# Mutations in a minibinder against a Jujuvirus head-to-tail stopper

The surface covered by the binder, on the head-to-tail stopper of an unclassified Jujuvirus, consists of strands and adjoining loops that present tryptophan, valine and methionine side chains alongside polar and charged groups. The 91-residue starting design meets it with helices 4 and 5.

Target sequence: MRTFRQEQHRGWGNTIDWSTPPGEVRRGVRRRKVVVGRLVGWLPSKPDVGDRVVTPMKSGRNAIFEVTAVEHAPSVWDMFWADVRLLGYEGEAIAS

Starting binder sequence: GLPINEIRRAAEKASGEKPKSAMLEFLKEKEAQGVSELSMKDLREFARKALREHGVSFDELLQFSDSMRQNGYPETAAHVLKAVTFVRDQQ

This is the structural model for those sequences.
Amino acid sequence: MRTFRQEQHRGWGNTIDWSTPPGEVRRGVRRRKVVVGRLVGWLPSKPDVGDRVVTPMKSGRNAIFEVTAVEHAPSVWDMFWADVRLLGYEGEAIAS
Amino acid sequence: GLPINEIRRAAEKASGEKPKSAMLEFLKEKEAQGVSELSMKDLREFARKALREHGVSFDELLQFSDSMRQNGYPETAAHVLKAVTFVRDQQ
Repeated sequence: MRTFRQEQHRGWGNTIDWSTPPGEVRRGVRRRKVVVGRLVGWLPSKPDVGDRVVTPMKSGRNAIFEVTAVEHAPSVWDMFWADVRLLGYEGEAIAS
Repeated sequence: GLPINEIRRAAEKASGEKPKSAMLEFLKEKEAQGVSELSMKDLREFARKALREHGVSFDELLQFSDSMRQNGYPETAAHVLKAVTFVRDQQ
């Protein structure tokens, strides 16, 4: 498991950005609310499923997202898309 | 918004004849309307026109954005990539 900090990848050579900003959706058997989004960018060491991405949110807190799926561009070796889901916020107690 | 002059320079340096022609034509149209900067909404419009009207494939648009990045326009490249991705994801 690796953790990527989006603020360290701000479009100066290596980029992680939102193609679909985080938003609530209802998923699963109980239609539970989860926060999901999709990242896009270029990274030589591309994310894998289970990796984490930490990104600042509008609230000023850093959100922790888990990568749930990765897609690679067929013709651009370091280009990727990653589906993510919110796990919690940095500096907060994580409920199990 | 991105200044049209920066986008034009990025497009002129990029490889990919079809997406380049589509972008340069789009920029001329926007300039004729008095626009000097493109929003993400404008770039999404470009992506739709390129795919729908100019016969540019999604992969050609990805390569076009990467060519902009490789030729020294990483901000423009990232904005184009986001726009193209958004349009693909709507389908």

All structures and outcomes here are computed, and none is measured in an assay. Each variant is made from, and compared with, the best design so far, called the current lead. Mutations are always in the binder.

## 1. Proline 19 to alanine and leucine 62 to tyrosine

Of the two, the starting design and this variant, the better predicted binder is the variant. On helix 4, Tyr62 keeps leucine's contacts with target Met79 and Trp81 and also reaches Pro74, while binder Phe58 loses contact with Trp81. Position 19, on helix 2, makes no lasting target contact. The larger ring plausibly explains the gain, although neither mutation is tested alone. Both are carried forward.

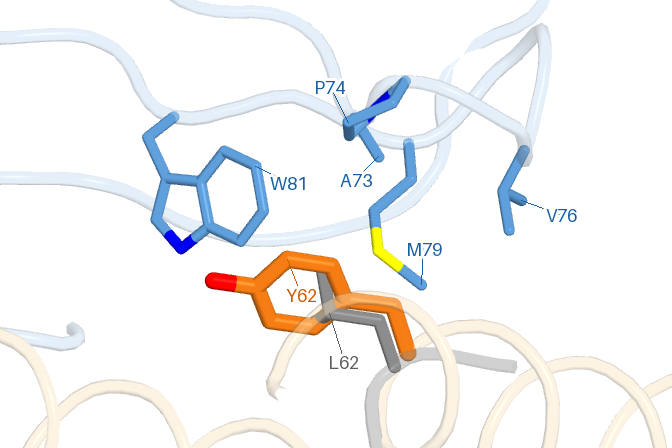
Leucine 62 to tyrosine, with the old side chain gray, the new one orange, and target residues including Pro74, Met79 and Trp81 blue. Throughout, dashed lines are the polar contacts of just the one model drawn; only those that persist from model to model count as bonds in the text.

## 2. Arginine 8 to lysine

Predicted recognition of the target is about equal to that of the current lead. This helix 1 position keeps its positive charge and has no lasting target contact with either residue. Binder Pro74 loses a contact with target Trp12, at no evident cost. Arg8 is retained.

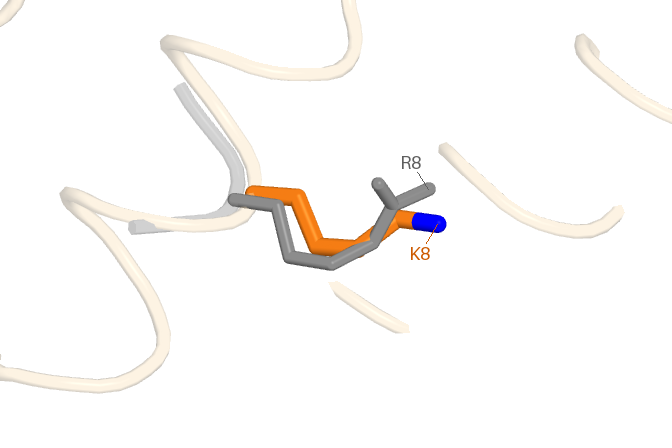
Arginine 8 to lysine, with no target residue near enough to draw.

## 3. Aspartate 66 to valine and arginine 69 to lysine

If we introduce these mutations, we expect much looser binding, and no reliable complex emerges. In the current lead, Asp66 hydrogen-bonds to target Trp42, while Arg69 rests against Trp42, bonds to the Gly13 backbone and forms a salt bridge with Asp78. Valine cannot make that hydrogen bond, and lysine lacks arginine's flat guanidinium group. Either loss could matter.

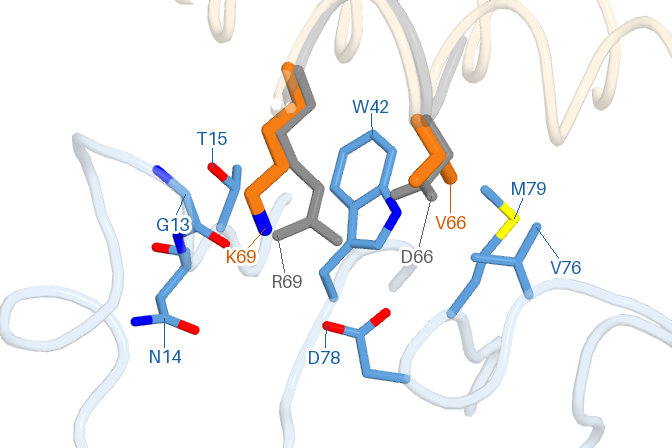
Aspartate 66 to valine and arginine 69 to lysine, overlaid on the lead's pose near target Gly13, Trp42 and Asp78.

## 4. Tyrosine 62 to histidine and leucine 81 to tyrosine

The variant's predicted engagement with the target fades sharply, leaving its placement uncertain. Binder Leu81, on helix 5, normally sits against target Val40, Trp42 and Met79. Tyrosine may crowd that nonpolar patch, while histidine offers a smaller, more polar ring at 62. Their effects cannot be separated.

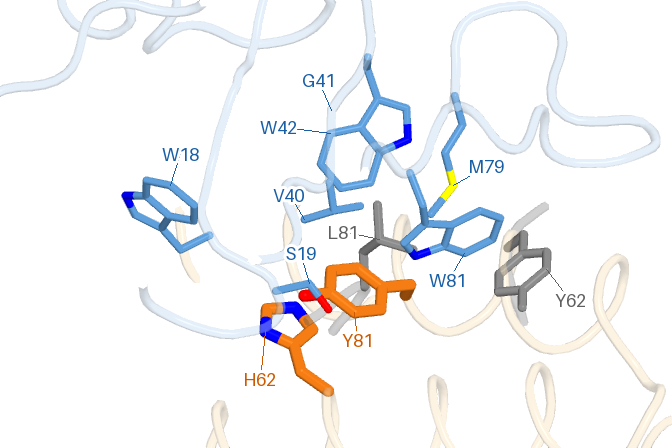
Leucine 81 to tyrosine and tyrosine 62 to histidine, with target Val40, Trp42, Met79 and Trp81.

## 5. Threonine 85 to glycine and arginine 88 to tyrosine

Upon these mutations, the complex is predicted to form far less readily, with no dependable binding geometry. Binder Thr85 contacts target Ser19 and hydrogen-bonds to Trp81, and binder Arg88 lies against Trp81 and pairs with Glu71. The mutations remove both the threonine hydroxyl and the positive charge, and glycine may also loosen helix 5.

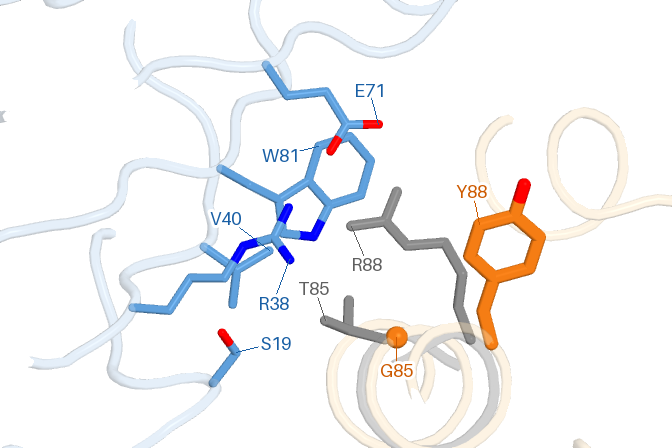
Threonine 85 to glycine and arginine 88 to tyrosine, overlaid on the lead's pose near target Ser19, Glu71 and Trp81.

## 6. Tyrosine 62 to glutamine

Between the current lead and this variant, the better predicted binder is the lead, by a wide margin. The variant cannot be placed reliably. Since leucine and tyrosine both support an interface here, target Met79 and Trp81 appear to need a substantial hydrophobic partner, which a polar amide does not supply.

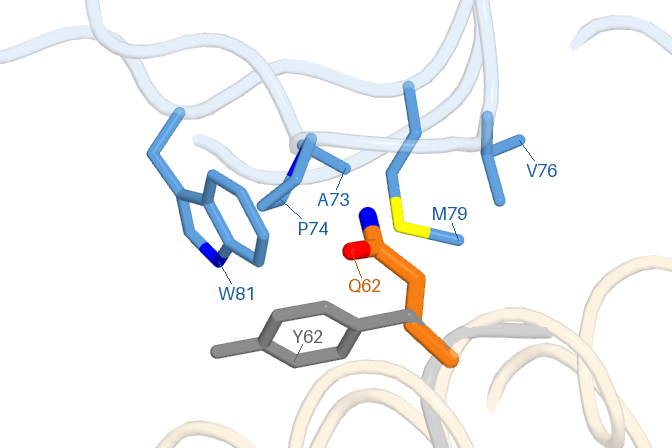
Tyrosine 62 to glutamine, overlaid on the lead's pose near target Pro74, Met79 and Trp81.

## 7. Arginine 69 to isoleucine

Modelled recognition is far poorer than in the current lead, and the binding mode is unresolved. A short, uncharged side chain can neither pair with target Asp78 nor bond to the Gly13 backbone. This single mutation suggests that hydrophobic character beside target Trp42 cannot replace arginine's reach and charge.

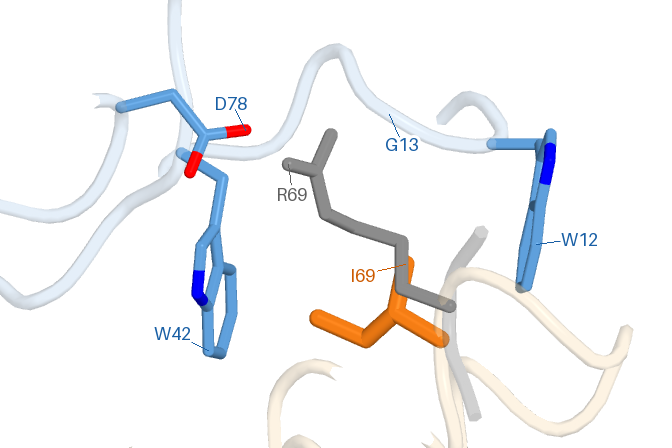
Arginine 69 to isoleucine, with target Gly13, Trp42 and Asp78.

## 8. Aspartate 66 to asparagine and alanine 77 to glutamate

With these mutations introduced, the prediction is much weaker binding, without a trustworthy pose. Asparagine could in principle preserve the hydrogen bond to target Trp42 while removing a negative charge near target Asp78. Binder Ala77 only grazes Trp42, and a longer, charged glutamate may fit poorly there, but this pair cannot establish the cause.

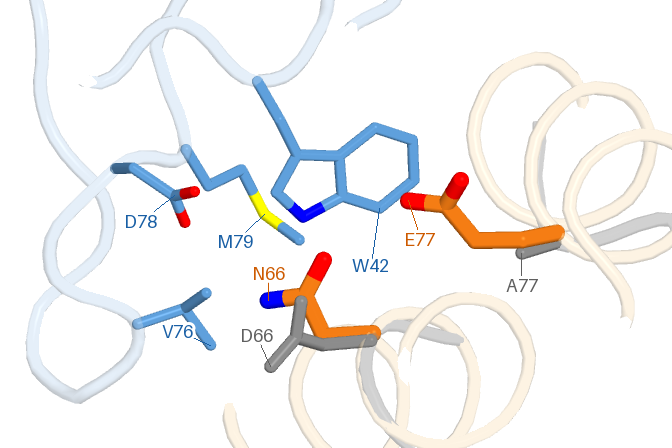
Aspartate 66 to asparagine and alanine 77 to glutamate, overlaid on the lead's pose near target Trp42 and Asp78.

## 9. Leucine 81 to valine and threonine 85 to alanine

Engagement with the target likely falls steeply, as the prediction yields no convincing complex. Both side chains shrink on the same face of helix 5. Valine has less reach toward target Val40, Trp42 and Met79, and alanine cannot keep threonine's hydrogen bond to target Trp81.

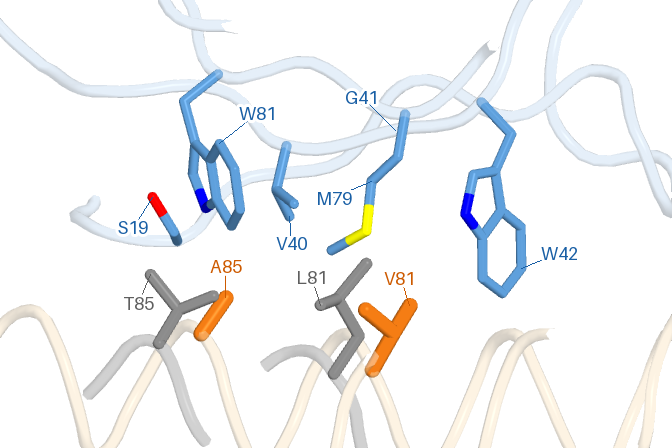
Leucine 81 to valine and threonine 85 to alanine, with target Val40, Trp42, Met79 and Trp81.

## 10. Alanine 78 to methionine

Upon this mutation, the modelled complex forms more readily. Alanine, on helix 5, only brushes target Trp42, whereas methionine lies against Thr15, Ile16, Asp17, Val40 and Trp42. Its long, flexible side chain appears to fill space previously left unused. Met78 joins the current lead.

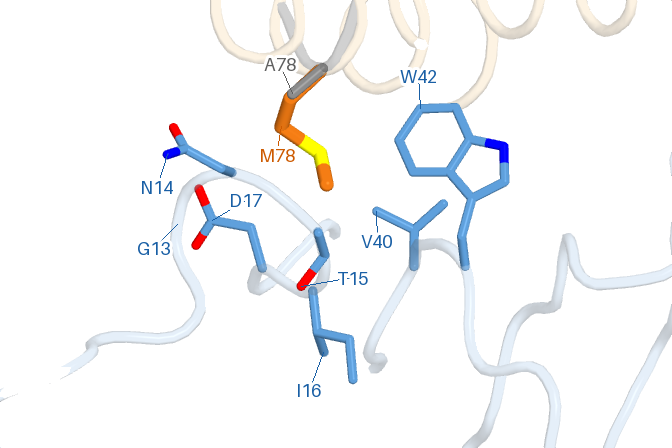
Alanine 78 to methionine, with target Thr15, Ile16, Asp17, Val40 and Trp42.

## 11. Aspartate 59 to glutamine and leucine 81 to valine

Of the two, the current lead and this variant, the lead is predicted to bind better. On helix 4, Gln59 still touches target Pro74 and hydrogen-bonds to Ser75, but Val81 no longer reaches target Val40. Binder Gln63 and Asp66 lose their hydrogen bonds and Tyr62 leaves target Pro74, although Ala77 gains contact with target Trp42. Either mutation could drive this rearrangement.

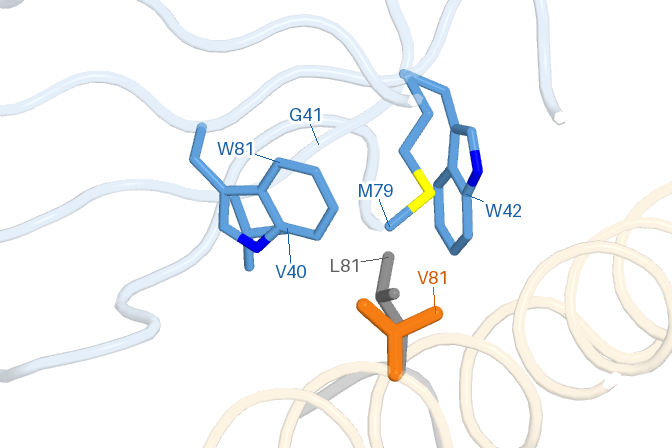
Leucine 81 to valine, with target Val40, Trp42 and Met79.

## 12. Leucine 81 to phenylalanine

Predicted recognition is poorer than in the current lead. Phenylalanine keeps leucine's partners and adds target Gly41 and Trp81. However, binder Asp59 and Tyr62 both lose target Pro74, and Asp59 loses its bond to the Ser75 backbone. The bulkier ring may therefore make local contacts at the expense of helix 4's fit.

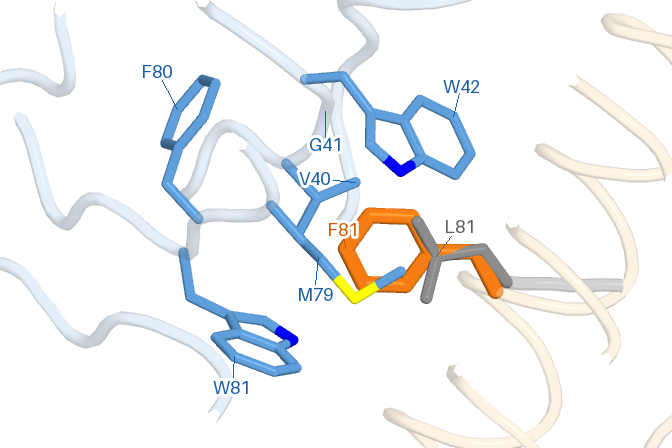
Leucine 81 to phenylalanine, with target Val40, Gly41, Trp42, Met79 and Trp81.

## 13. Glutamine 63 to asparagine

If we introduce this mutation, we expect essentially steady binding. The shorter amide on helix 4 gives up close packing against target Ser75 but keeps the hydrogen bond, which may be the more useful interaction. Gln63 is retained.

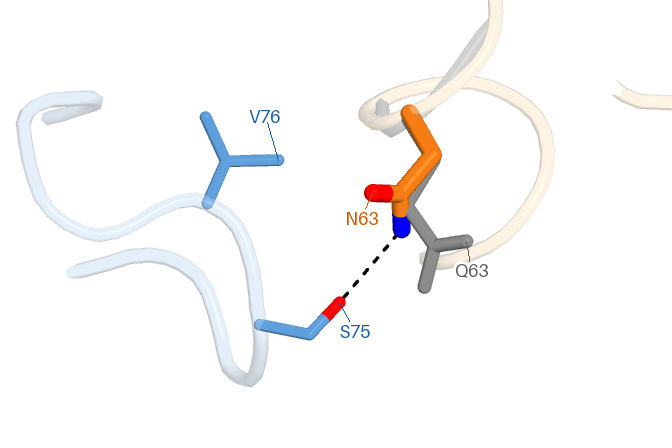
Glutamine 63 to asparagine, with target Ser75 and Val76.

## 14. Serine 65 to alanine and threonine 85 to tyrosine

The variant's computed engagement drops greatly, and no clear pose remains. Binder Ser65, on helix 4, has only marginal contact with target Trp42 and Met79, whereas Thr85 sits against target Trp81 and hydrogen-bonds to it. A tyrosine too large for that space is the likelier cause, though it is not isolated.

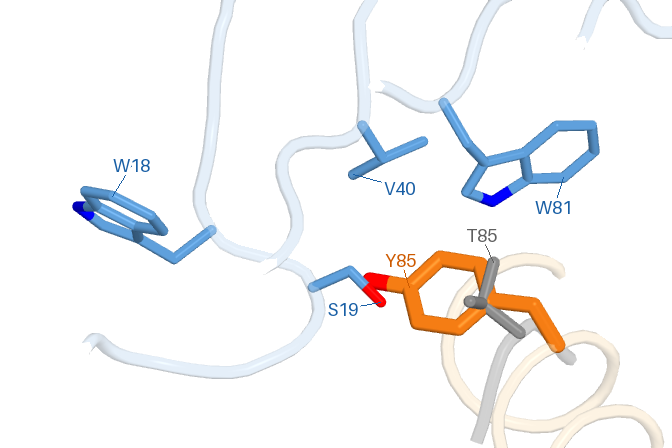
Threonine 85 to tyrosine, with target Ser19, Val40 and Trp81.

## 15. Tyrosine 62 to glutamate and methionine 78 to phenylalanine

Upon these mutations, the complex is predicted to form much less readily, in no well-defined orientation. Glutamate puts a charge where tyrosine covers target Pro74, Met79 and Trp81, and the loss echoes that with glutamine. Rigid phenylalanine may also follow target Thr15 to Asp17 less well than methionine, but its own effect is unknown.

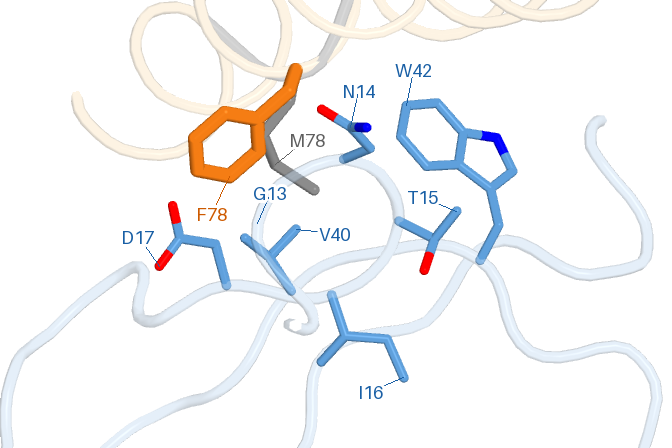
Methionine 78 to phenylalanine, overlaid on the lead's pose near target Thr15, Ile16, Asp17 and Trp42.

## 16. Leucine 38 to isoleucine and threonine 76 to isoleucine

Of the two, the current lead and this variant, the better predicted binder is the variant. Neither position 38, in a loop, nor position 76, on helix 5, holds a lasting target contact before or after mutation, so contacts do not explain the gain. Both isoleucines are carried forward.

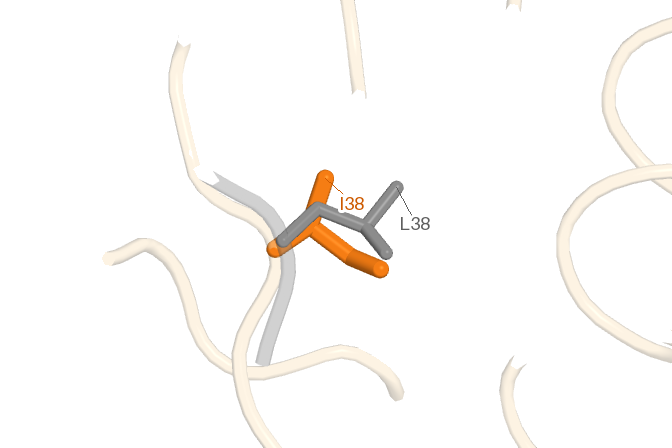
Leucine 38 to isoleucine, with no target residue within drawing range.

## 17. Glutamate 75 to aspartate and alanine 77 to glutamate

Modelled recognition is much poorer than in the current lead, and the binder's position is uncertain. Binder Glu75 and Ala77 only skim target Asn14 and Trp42, respectively. Glutamate at 77 also features in the large loss in variant 8, which suggests, without proving, that this spot tolerates bulk or charge badly.

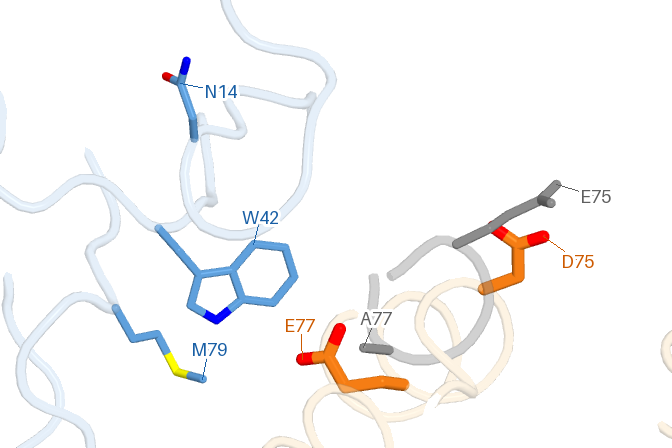
Alanine 77 to glutamate and glutamate 75 to aspartate, with target Asn14, Trp42 and Met79.

## 18. Aspartate 66 to asparagine and aspartate 89 to tyrosine

If we introduce this pair, we expect far looser binding. Asn66 keeps the contacts with target Trp42 and Val76. On helix 5, Tyr89 exchanges a salt bridge with target Arg38 for packing on Arg38 and Trp81 and a hydrogen bond to Glu71. Binder Arg88 leaves target Trp81, while binder Thr85 and Pro74 gain contacts. The lost salt bridge may be costly, but asparagine cannot be excluded as a cause.

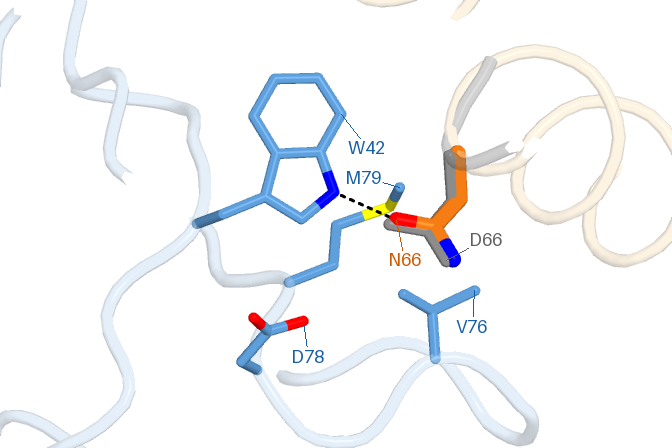
Aspartate 66 to asparagine, with target Trp42, Val76 and Asp78.

## The final design and what the target favors

The best design overall is variant 16, which carries Ala19, Ile38, Tyr62, Ile76 and Met78. Its interface is modelled with confidence, and it is predicted to bind far better than the starting design.

Final binder sequence: GLPINEIRRAAEKASGEKAKSAMLEFLKEKEAQGVSEISMKDLREFARKALREHGVSFDELYQFSDSMRQNGYPEIAMHVLKAVTFVRDQQ

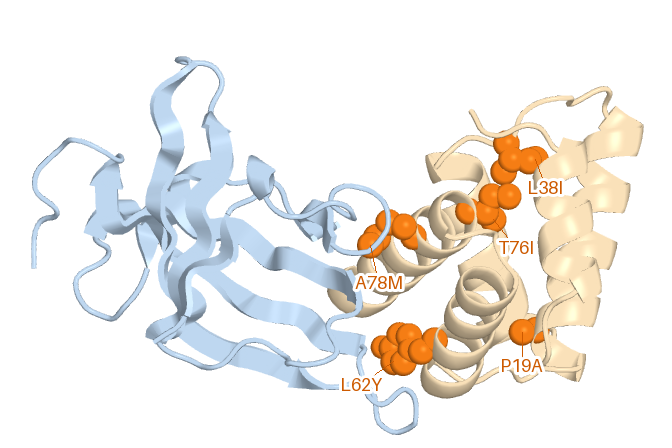
The final complex, with the target pale blue, the binder pale orange and side chains that differ from the start as orange spheres.

The predictions favor well-fitted hydrophobic cover of target Val40, Trp42, Met79 and Trp81. On the binder, this means tyrosine at 62, a medium-sized leucine at 81, and a flexible methionine at 78 that extends to target Asn14 through Asp17.

Around this core, the favored design places Arg69, Lys82, Arg88 and Asp89 opposite target Asp78, Asp17, Glu71 and Arg38, respectively, although only Arg69 is tested alone. Binder Asp66 and Thr85 hydrogen-bond to target Trp42 and Trp81, while Asp59 and an amide of either length at 63 hold target Ser75.

The predictions argue against glutamine at binder position 62, isoleucine at 69 and phenylalanine at 81. On the weaker evidence of paired mutations, they also disfavor histidine or glutamate at 62, valine or tyrosine at 81, glutamate at 77, and replacement of Asp66, Thr85, Arg88 or Asp89. Added contacts appear to help only when the rest of the interface stays seated.